A proline sits in a loop of the Megasphaera DUF551 domain-containing protein, the target here, and offers its nonpolar ring among serine, arginine and tyrosine side chains. A helical minibinder of 75 residues is modelled against this patch. All structures and binding effects that follow are computed, not measured.

Target sequence: MRWVDVRECLPDTADRVLVAMYVRAVKPVIAVGQYHGTYWIVDEYSRPVRLNEVQYWDPIPAIPHERKAEREEKHYD

Starting binder: MSQEEELAELIVESLREAGVPVSRREAEMIVERQVRELGSPESLFDFMKERARRGTAKLVKYLREEREELLREMQ

Backbone model:
């Protein structure tokens, strides 16, 4: 997992990503968010998150599809 | 009707539908503050639309919190 500095590169506006926010704290807040051009939507906040509140982002790892098949197997049993 | 007037009307409608008392003046002040924060009324409209897309609970929470902050400042 490699955090991307938002000043170097921004994610696709269609993608949900992990964001790191250094809002007056030594330790960052880590959450799921989405870049929308002039603001961020961050799941932990009801308000729009300003561009300068997010310092880093990272892609969310893919979830294996086996969980769907596992649920279907359990459902049939 | 200007975009800011449309935003204020949307705020009033959203909060009153959720049972939150709000005046048109309060909604206009929320718009003014949030447009200043976001840089444009277009950005605020886009954000509100995105929150409403999945149901209104997060939009209502946002608008209620903004109203509370506004009222706190007005004393």
């Amino acid at each position: 997992m490699r955090w991307v500095d938002v000043r170097e590169c921004l994610p696709d506006t269609a993608d949900r990503v992990l964001v790191a926010m250094y809002v007056r704290a030594v330790k960052p807040v880590i959450a799921v968010g989405q870049y929308h051009g002039t603001y961020w939507i961050v799941d932990e906040y009801s308000r729009p998150v300003r561009l300068n509140e997010v310092q880093y982002w990272d892609p969310i790892p893919a979830i294996p599809h086996e969980r769907k098949a596992e649920r279907e197997e359990k459902h049939y049993d | 009707m200007s975009q800011e007037e449309e935003l204020a009307e949307l705020i009033v409608e959203s909060l009153r539908e959720a049972g939150v008392p709000v005046s048109r003046r309060e909604a206009e002040m929320i718009v003014e503050r949030q447009v200043r924060e976001l840089g444009s009324p277009e950005s605020l409209f886009d954000f509100m639309k995105e929150r409403a897309r999945r149901g209104t609970a997060k939009l209502v929470k946002y608008l209620r919190e903004e109203r509370e902050e506004l009222l706190r400042e007005m004393q």

The proline is target Pro48, and binder Leu38, Phe47 and Tyr62 meet it from helices 2, 3 and 4, respectively. Around them, polar binder side chains reach target residues that include Thr38, Tyr39, Ser46 and Arg50. Each round mutates the reference, meaning the best design so far, and is judged against it.

## Round 1: Glu37→Val

Binder Glu37, in helix 2, forms a salt bridge with target Arg50. In predicted binding, the Glu37→Val variant outperforms the starting design and becomes the reference.

Val37 rests against Arg50, while binder Arg51 and Glu65 lose hydrogen bonds to the target loop around Ser46. Arginine has a hydrocarbon stem as well as a charged tip, and a nonpolar contact may be worth more here than a salt bridge that competes with water.

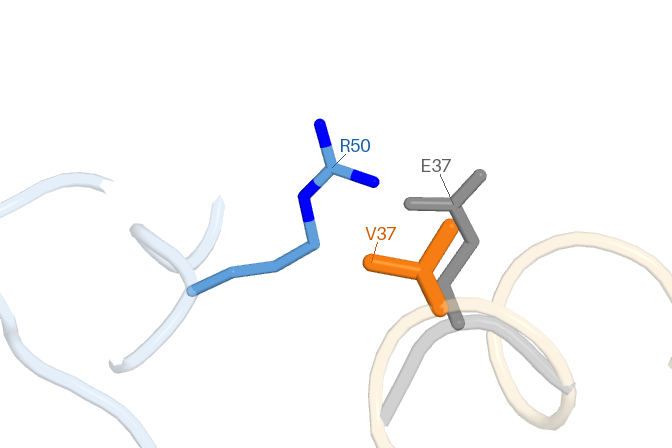
Glu37→Val beside target Arg50, with the old side chain gray, the new one orange and the target blue. Here and below, any dashes link polar atoms that lie close in one sampled model; the discussion ignores those that don't recur across predictions.

## Round 2: Phe47→Leu and Glu65→Asn

Binder Phe47 lies against target Tyr39, Ile41, Arg47 and Pro48, and its backbone hydrogen-bonds to Tyr39. Binder Glu65, in helix 4, only grazes target Ser46. There is reason to expect that these mutations together make binding much weaker.

The variant has no reliable placement on the target. Leucine probably cannot cover the surface that the ring spans, although the two changes are not separated.

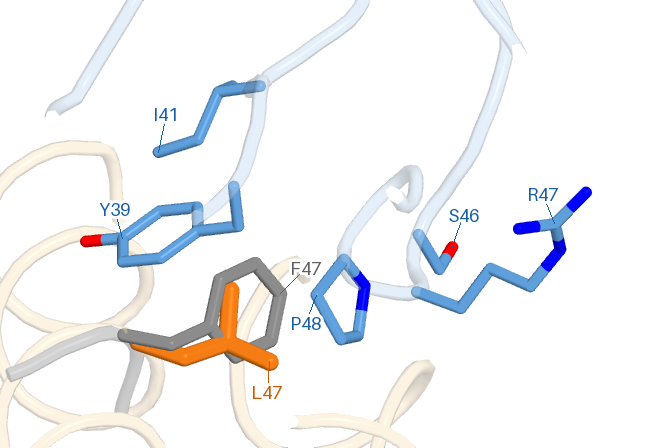
Phe47→Leu, laid onto the earlier pose, with target Tyr39, Ile41, Ser46, Arg47 and Pro48.

## Round 3: Tyr62→Leu

Binder Tyr62 lies along target Ser46, Arg47 and Pro48. With leucine in its place, predicted binding falls sharply.

No convincing complex emerges. Aromatic rings often sit well against proline and arginine, so the likely loss is a broad, flat face that a branched side chain cannot supply.

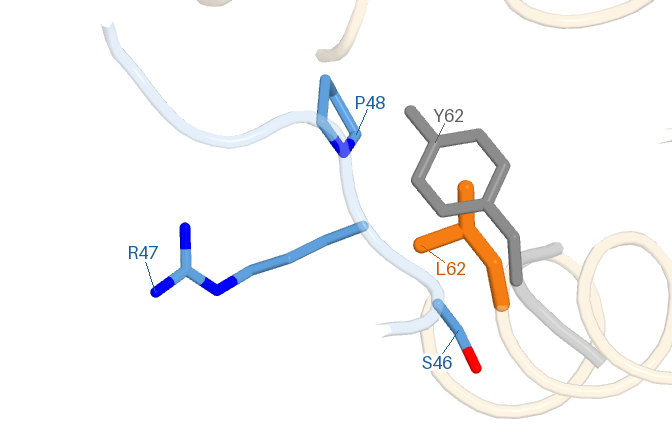
Tyr62→Leu with target Ser46, Arg47 and Pro48.

## Round 4: Val37→Thr and Asp46→Tyr

Binder Val37 touches target Arg50, and binder Asp46, in helix 3, hydrogen-bonds to target Tyr39. The double variant's computed binding falls far short of the reference.

Its position on the target is uncertain. Threonine puts a hydroxyl into a nonpolar contact, and tyrosine replaces a compact hydrogen-bond acceptor with a bulky ring; either could be responsible.

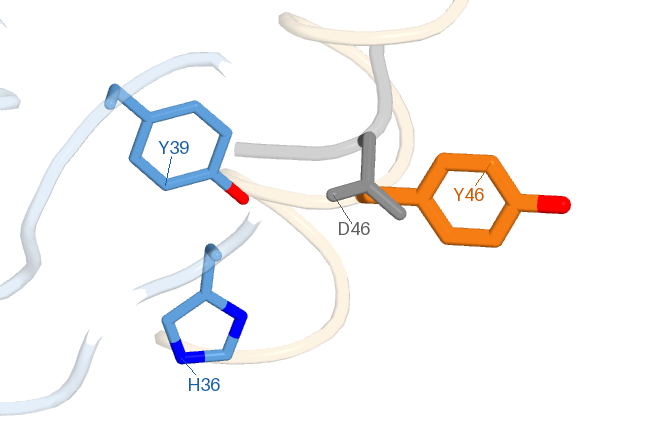
Asp46→Tyr with target His36 and Tyr39.

## Round 5: Glu32→Lys and Ser43→Ala

Binder Glu32, in helix 2, has no lasting target contact, whereas binder Ser43, in helix 3, hydrogen-bonds to target Thr38. The pair of mutations is expected to weaken binding.

Lys32 stays off the target, and Ala43 merely brushes Thr38 and Tyr39. Binder Arg51 regains its hydrogen bonds to the backbone of target Tyr45 and Ser46, apparently without compensating. The missing serine hydroxyl is the simplest explanation, though the charge reversal may contribute.

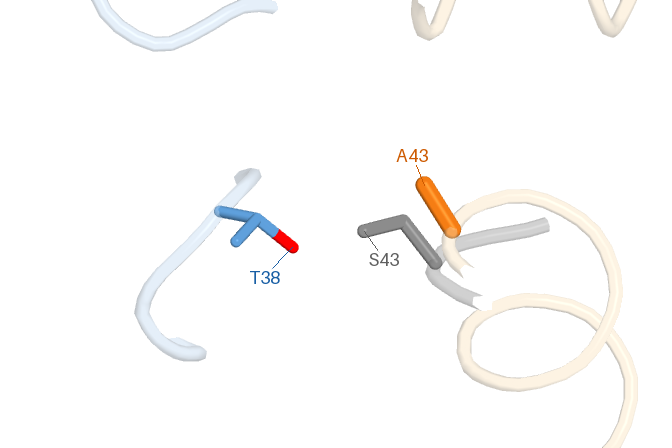
Ser43→Ala with target Thr38.

## Round 6: Glu50→Asp

Binder Glu50, in helix 3, leans on target His36 and on Ile41, a strand residue. With aspartate in place, modelled binding drops steeply.

The binder finds no dependable docking position. Because the charge is kept and only a methylene group is removed, reach seems important, though aspartate's lower helix propensity may also count.

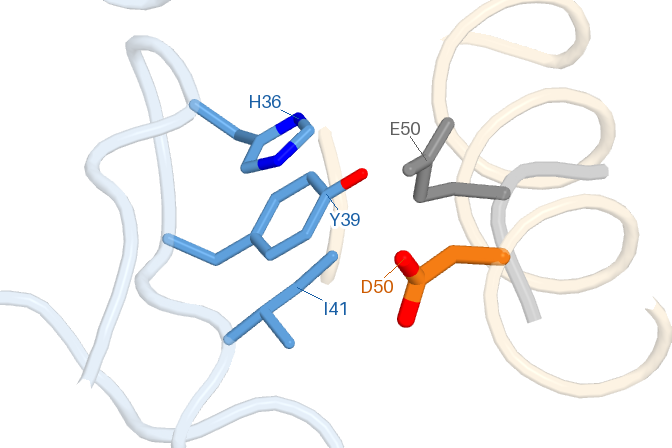
Glu50→Asp with target His36, Tyr39 and Ile41.

## Round 7: Gln34→Tyr

Binder Gln34, in helix 2, makes glancing contact with target Pro48. The tyrosine variant is predicted to underperform the reference by a wide margin.

No trustworthy arrangement is available to show why. One possibility is that a rigid ring crowds the binder side chains already gathered around the proline.

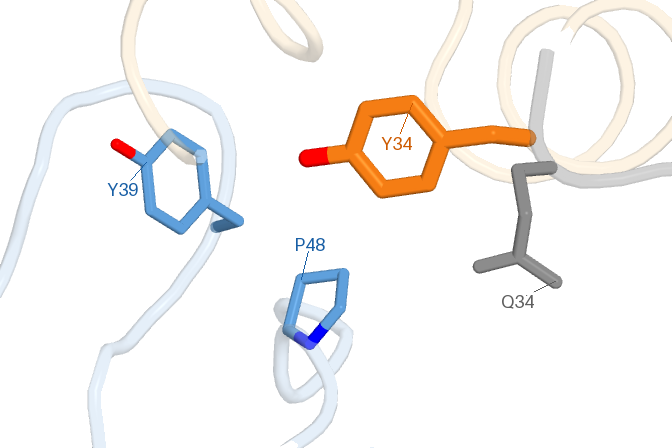
Binder Gln34→Tyr with target Tyr39 and Pro48.

## Round 8: Asp46→Met and Arg54→Tyr

Binder Asp46 hydrogen-bonds to target Tyr39. Farther along helix 3, Arg54 hydrogen-bonds to the target's own Gln34, touches its Ile41 and lies near the like charge of its Arg16. There is reason to expect weaker binding from these mutations.

Neither new side chain keeps a steady hold on the target. Binder Ser43 also loses its bond to target Thr38, and binder Arg51 its contact with target Ser46. Any relief of charge repulsion seems outweighed by these losses.

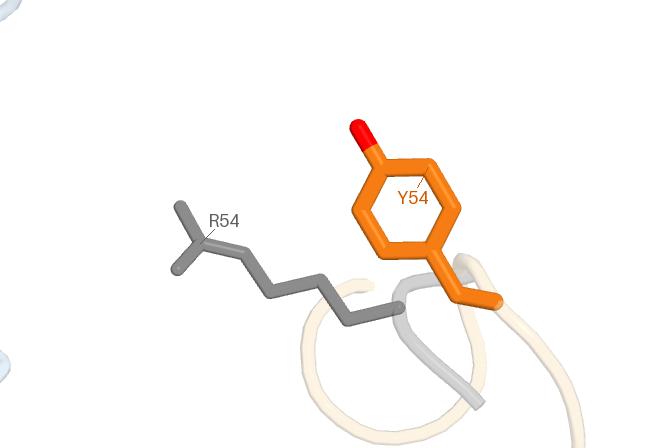
Arg54→Tyr, with the old binder laid onto the new pose and no target residue near enough to draw.

## Round 9: Leu38→Phe and Phe47→Tyr

Binder Leu38 and Phe47 both contact target Tyr39 and Pro48, and Phe47 also reaches Ile41 and Arg47. With both mutations in place, predicted binding falls heavily.

The complex is poorly defined. Both side chains grow against the same surface, which suggests overfilling, but neither can be blamed alone.

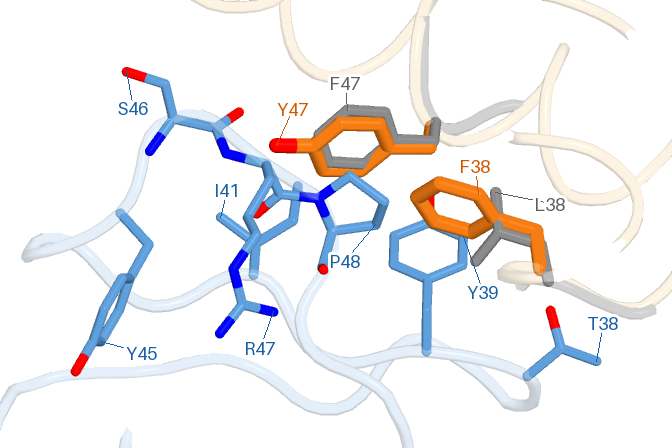
Leu38→Phe and Phe47→Tyr, laid onto the earlier pose, with target Thr38, Tyr39, Ile41 and Tyr45 through Pro48.

## Round 10: Leu38→Ile and Leu71→Ile

Binder Leu38 sits against target Tyr39 and Pro48, while binder Leu71, in helix 4, has no regular partner on the target. The double variant outperforms the reference in computed binding, and both mutations are carried forward.

Ile38 keeps the same partners, and Ile71 gains none. Moving the side-chain branch may refine the fit at the interface or within the binder, but the contacts do not show which mutation helps.

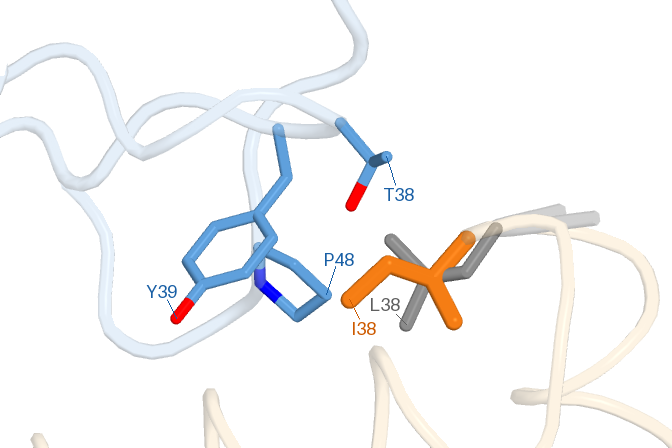
Leu38→Ile with target Thr38, Tyr39 and Pro48.

## Round 11: Tyr62→Ile and Glu69→Arg

In binder helix 4, Tyr62 covers target Ser46, Arg47 and Pro48, and Glu69 makes no persistent target contact. These mutations are expected to make binding much weaker.

The variant cannot be placed with confidence. Given round 3, removal of the ring is a likelier cause than the charge reversal.

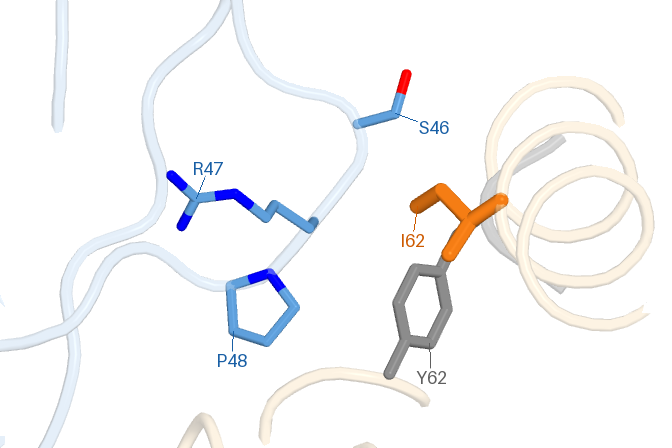
Tyr62→Ile with target Ser46, Arg47 and Pro48.

## Round 12: Gln34→Trp and Tyr62→Ile

Binder Gln34 skims target Pro48, on the loop that binder Tyr62 covers. With tryptophan and isoleucine in their places, modelled binding falls far below the reference.

No clear binding mode results. A ring added on helix 2 apparently cannot stand in for the one removed from helix 4.

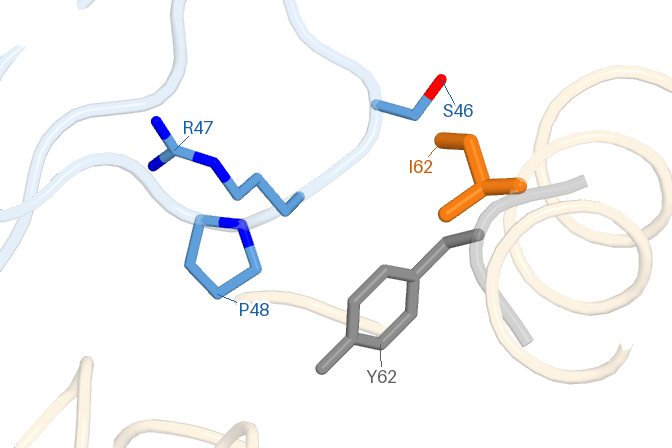
Tyr62→Ile, one of the paired mutations, beside target Ser46, Arg47 and Pro48.

## Round 13: Tyr62→Ile

Binder Tyr62, the partner of target Ser46, Arg47 and Pro48, now changes alone. The isoleucine variant greatly underperforms the reference in predicted binding.

Its placement is again unreliable. This mutation suffices to account for rounds 11 and 12, although that does not show the accompanying mutations to be harmless.

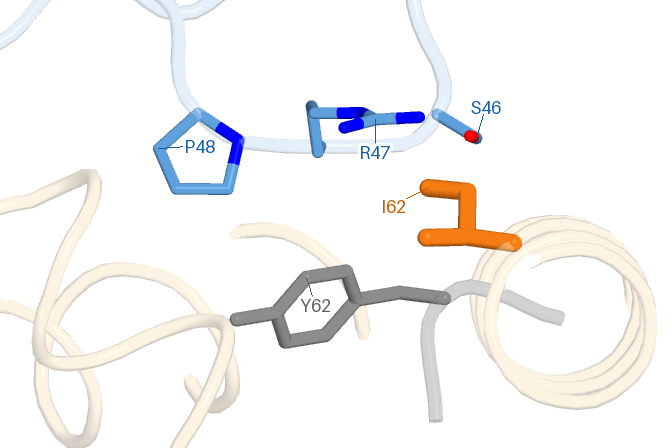
Tyr62→Ile against target Ser46, Arg47 and Pro48.

## Round 14: Phe47→Lys

Binder Phe47 bridges target Tyr39, Ile41, Arg47 and Pro48. There is reason to expect that lysine here makes binding far weaker.

The modelled partners settle on no firm arrangement. Lysine gives up the ring's packing surface and would probably bury a positive charge close to target Arg47.

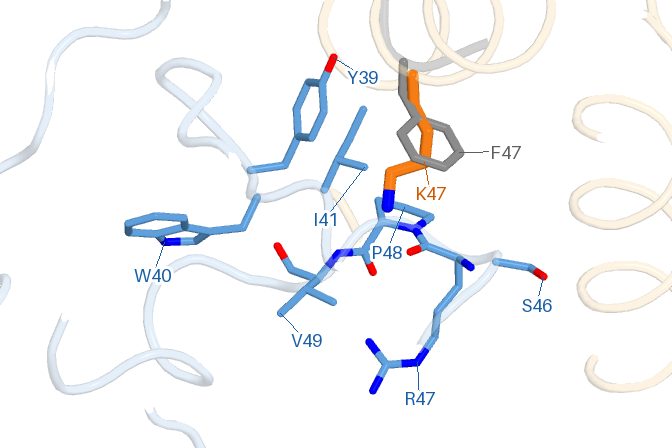
Phe47→Lys, laid onto the earlier pose, with target Tyr39 through Ile41 and Ser46 through Val49.

## Round 15: Glu50→His

Binder Glu50 spans target His36 and Ile41. With histidine in place, computed binding falls, though less severely than with aspartate.

His50 retains Ile41 but not His36, and binder Arg54 disengages from target Arg16, Gln34 and Ile41. Binder Arg51 and Glu65 recover their hydrogen bonds around target Ser46. Together with round 6, this suggests that glutamate's length and flexibility suit the position.

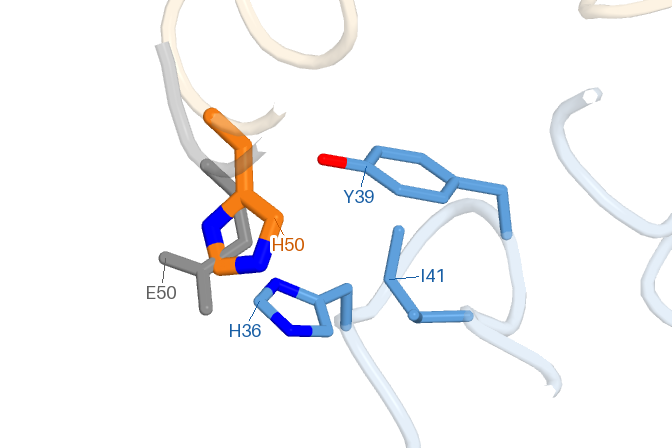
Glu50→His with target His36, Tyr39 and Ile41.

## Round 16: Ile38→Leu and Tyr62→Ile

Binder Ile38, which contacts target Tyr39 and Pro48, reverts to leucine, while binder Tyr62 changes beside target Ser46, Arg47 and Pro48. The variant's predicted binding trails the reference badly.

No credible docking is found. Tyr62→Ile does this by itself, so the round says little about position 38.

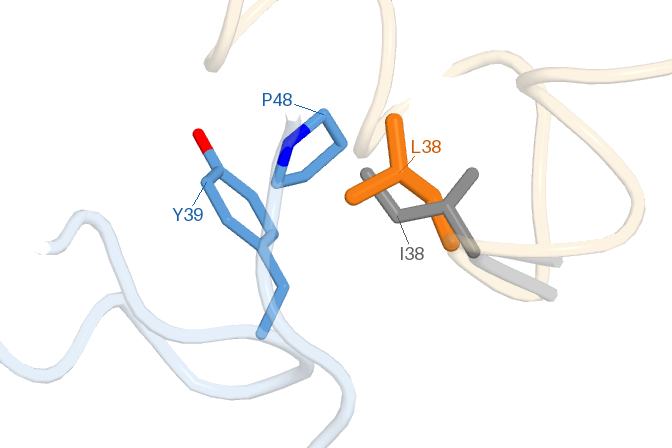
Ile38→Leu with target Tyr39 and Pro48.

## Round 17: Leu7→Val

Binder Leu7, in helix 1, has no sustained contact with the target. Valine here is expected to make binding stronger, and the variant becomes the reference.

Val7 also stays off the target. Elsewhere, binder Arg51 gains hydrogen bonds to the backbone of target Tyr45 and Ser46, and binder Glu65 bonds to Ser46 as binder Lys61 ceases to. A shift in helix packing could be responsible. However, the same bonds appear in round 15 without a net benefit, so they do not fully explain the gain.

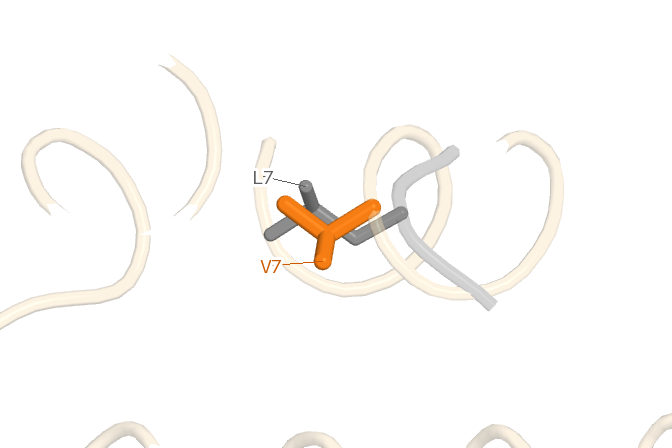
Leu7→Val, with no target residue near enough to draw.

## Round 18: Gln34→Trp

Binder Gln34 has no stable target contact in the current reference. With tryptophan in place, predicted binding falls sharply.

Trp34 lies against target Arg47 and Pro48. Binder Val37 now reaches Pro48, binder Arg51 reaches target Ile41, and the backbone of binder Ile38 bonds to target Thr38. Meanwhile, binder Ser43, Asp46 and Phe47 lose their hydrogen bonds to target Thr38 or Tyr39. The large ring seems to win its contacts by displacing the binder, consistent with the crowding proposed for tyrosine.

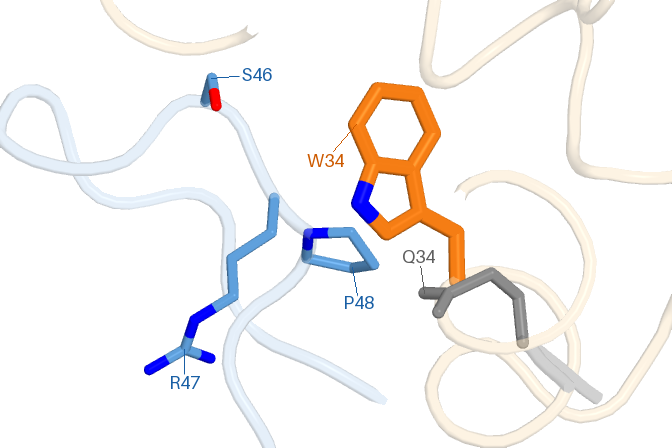
Binder Gln34→Trp with target Ser46, Arg47 and Pro48.

## What the target asks of a binder

The best design is that of round 17, carrying Leu7→Val, Glu37→Val, Leu38→Ile and Leu71→Ile. Its predicted binding is far better than that of the start, and its interface is modelled with moderate confidence.

Final binder: MSQEEEVAELIVESLREAGVPVSRREAEMIVERQVRVIGSPESLFDFMKERARRGTAKLVKYLREEREELIREMQ

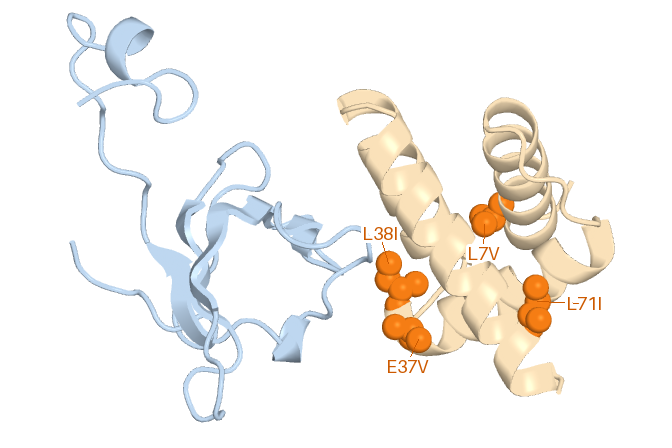
The final complex, with the target pale blue, the binder pale orange and side chains that differ from the start as orange spheres.

The predictions favor an aromatic center on the binder: phenylalanine at 47 across target Tyr39, Ile41, Arg47 and Pro48, and tyrosine at 62 along the Ser46 to Pro48 loop. Beside it they favor modest, branched nonpolar side chains, with valine at 37 against target Arg50 and isoleucine at 38, whose benefit is seen only together with Ile71.

At the rim, they favor keeping binder Glu50 long enough to span target His36 and Ile41. Paired mutations also suggest preserving the hydrogen bonds from binder Ser43, Asp46 and Arg54 to target Thr38, Tyr39 and Gln34, respectively. Conservative changes outside the interface, as at binder position 7, can help. The changes to avoid in the binder are aliphatic replacements for Tyr62, lysine at 47, aspartate or histidine at 50, simultaneous enlargement of 38 and 47, and large rings at 34.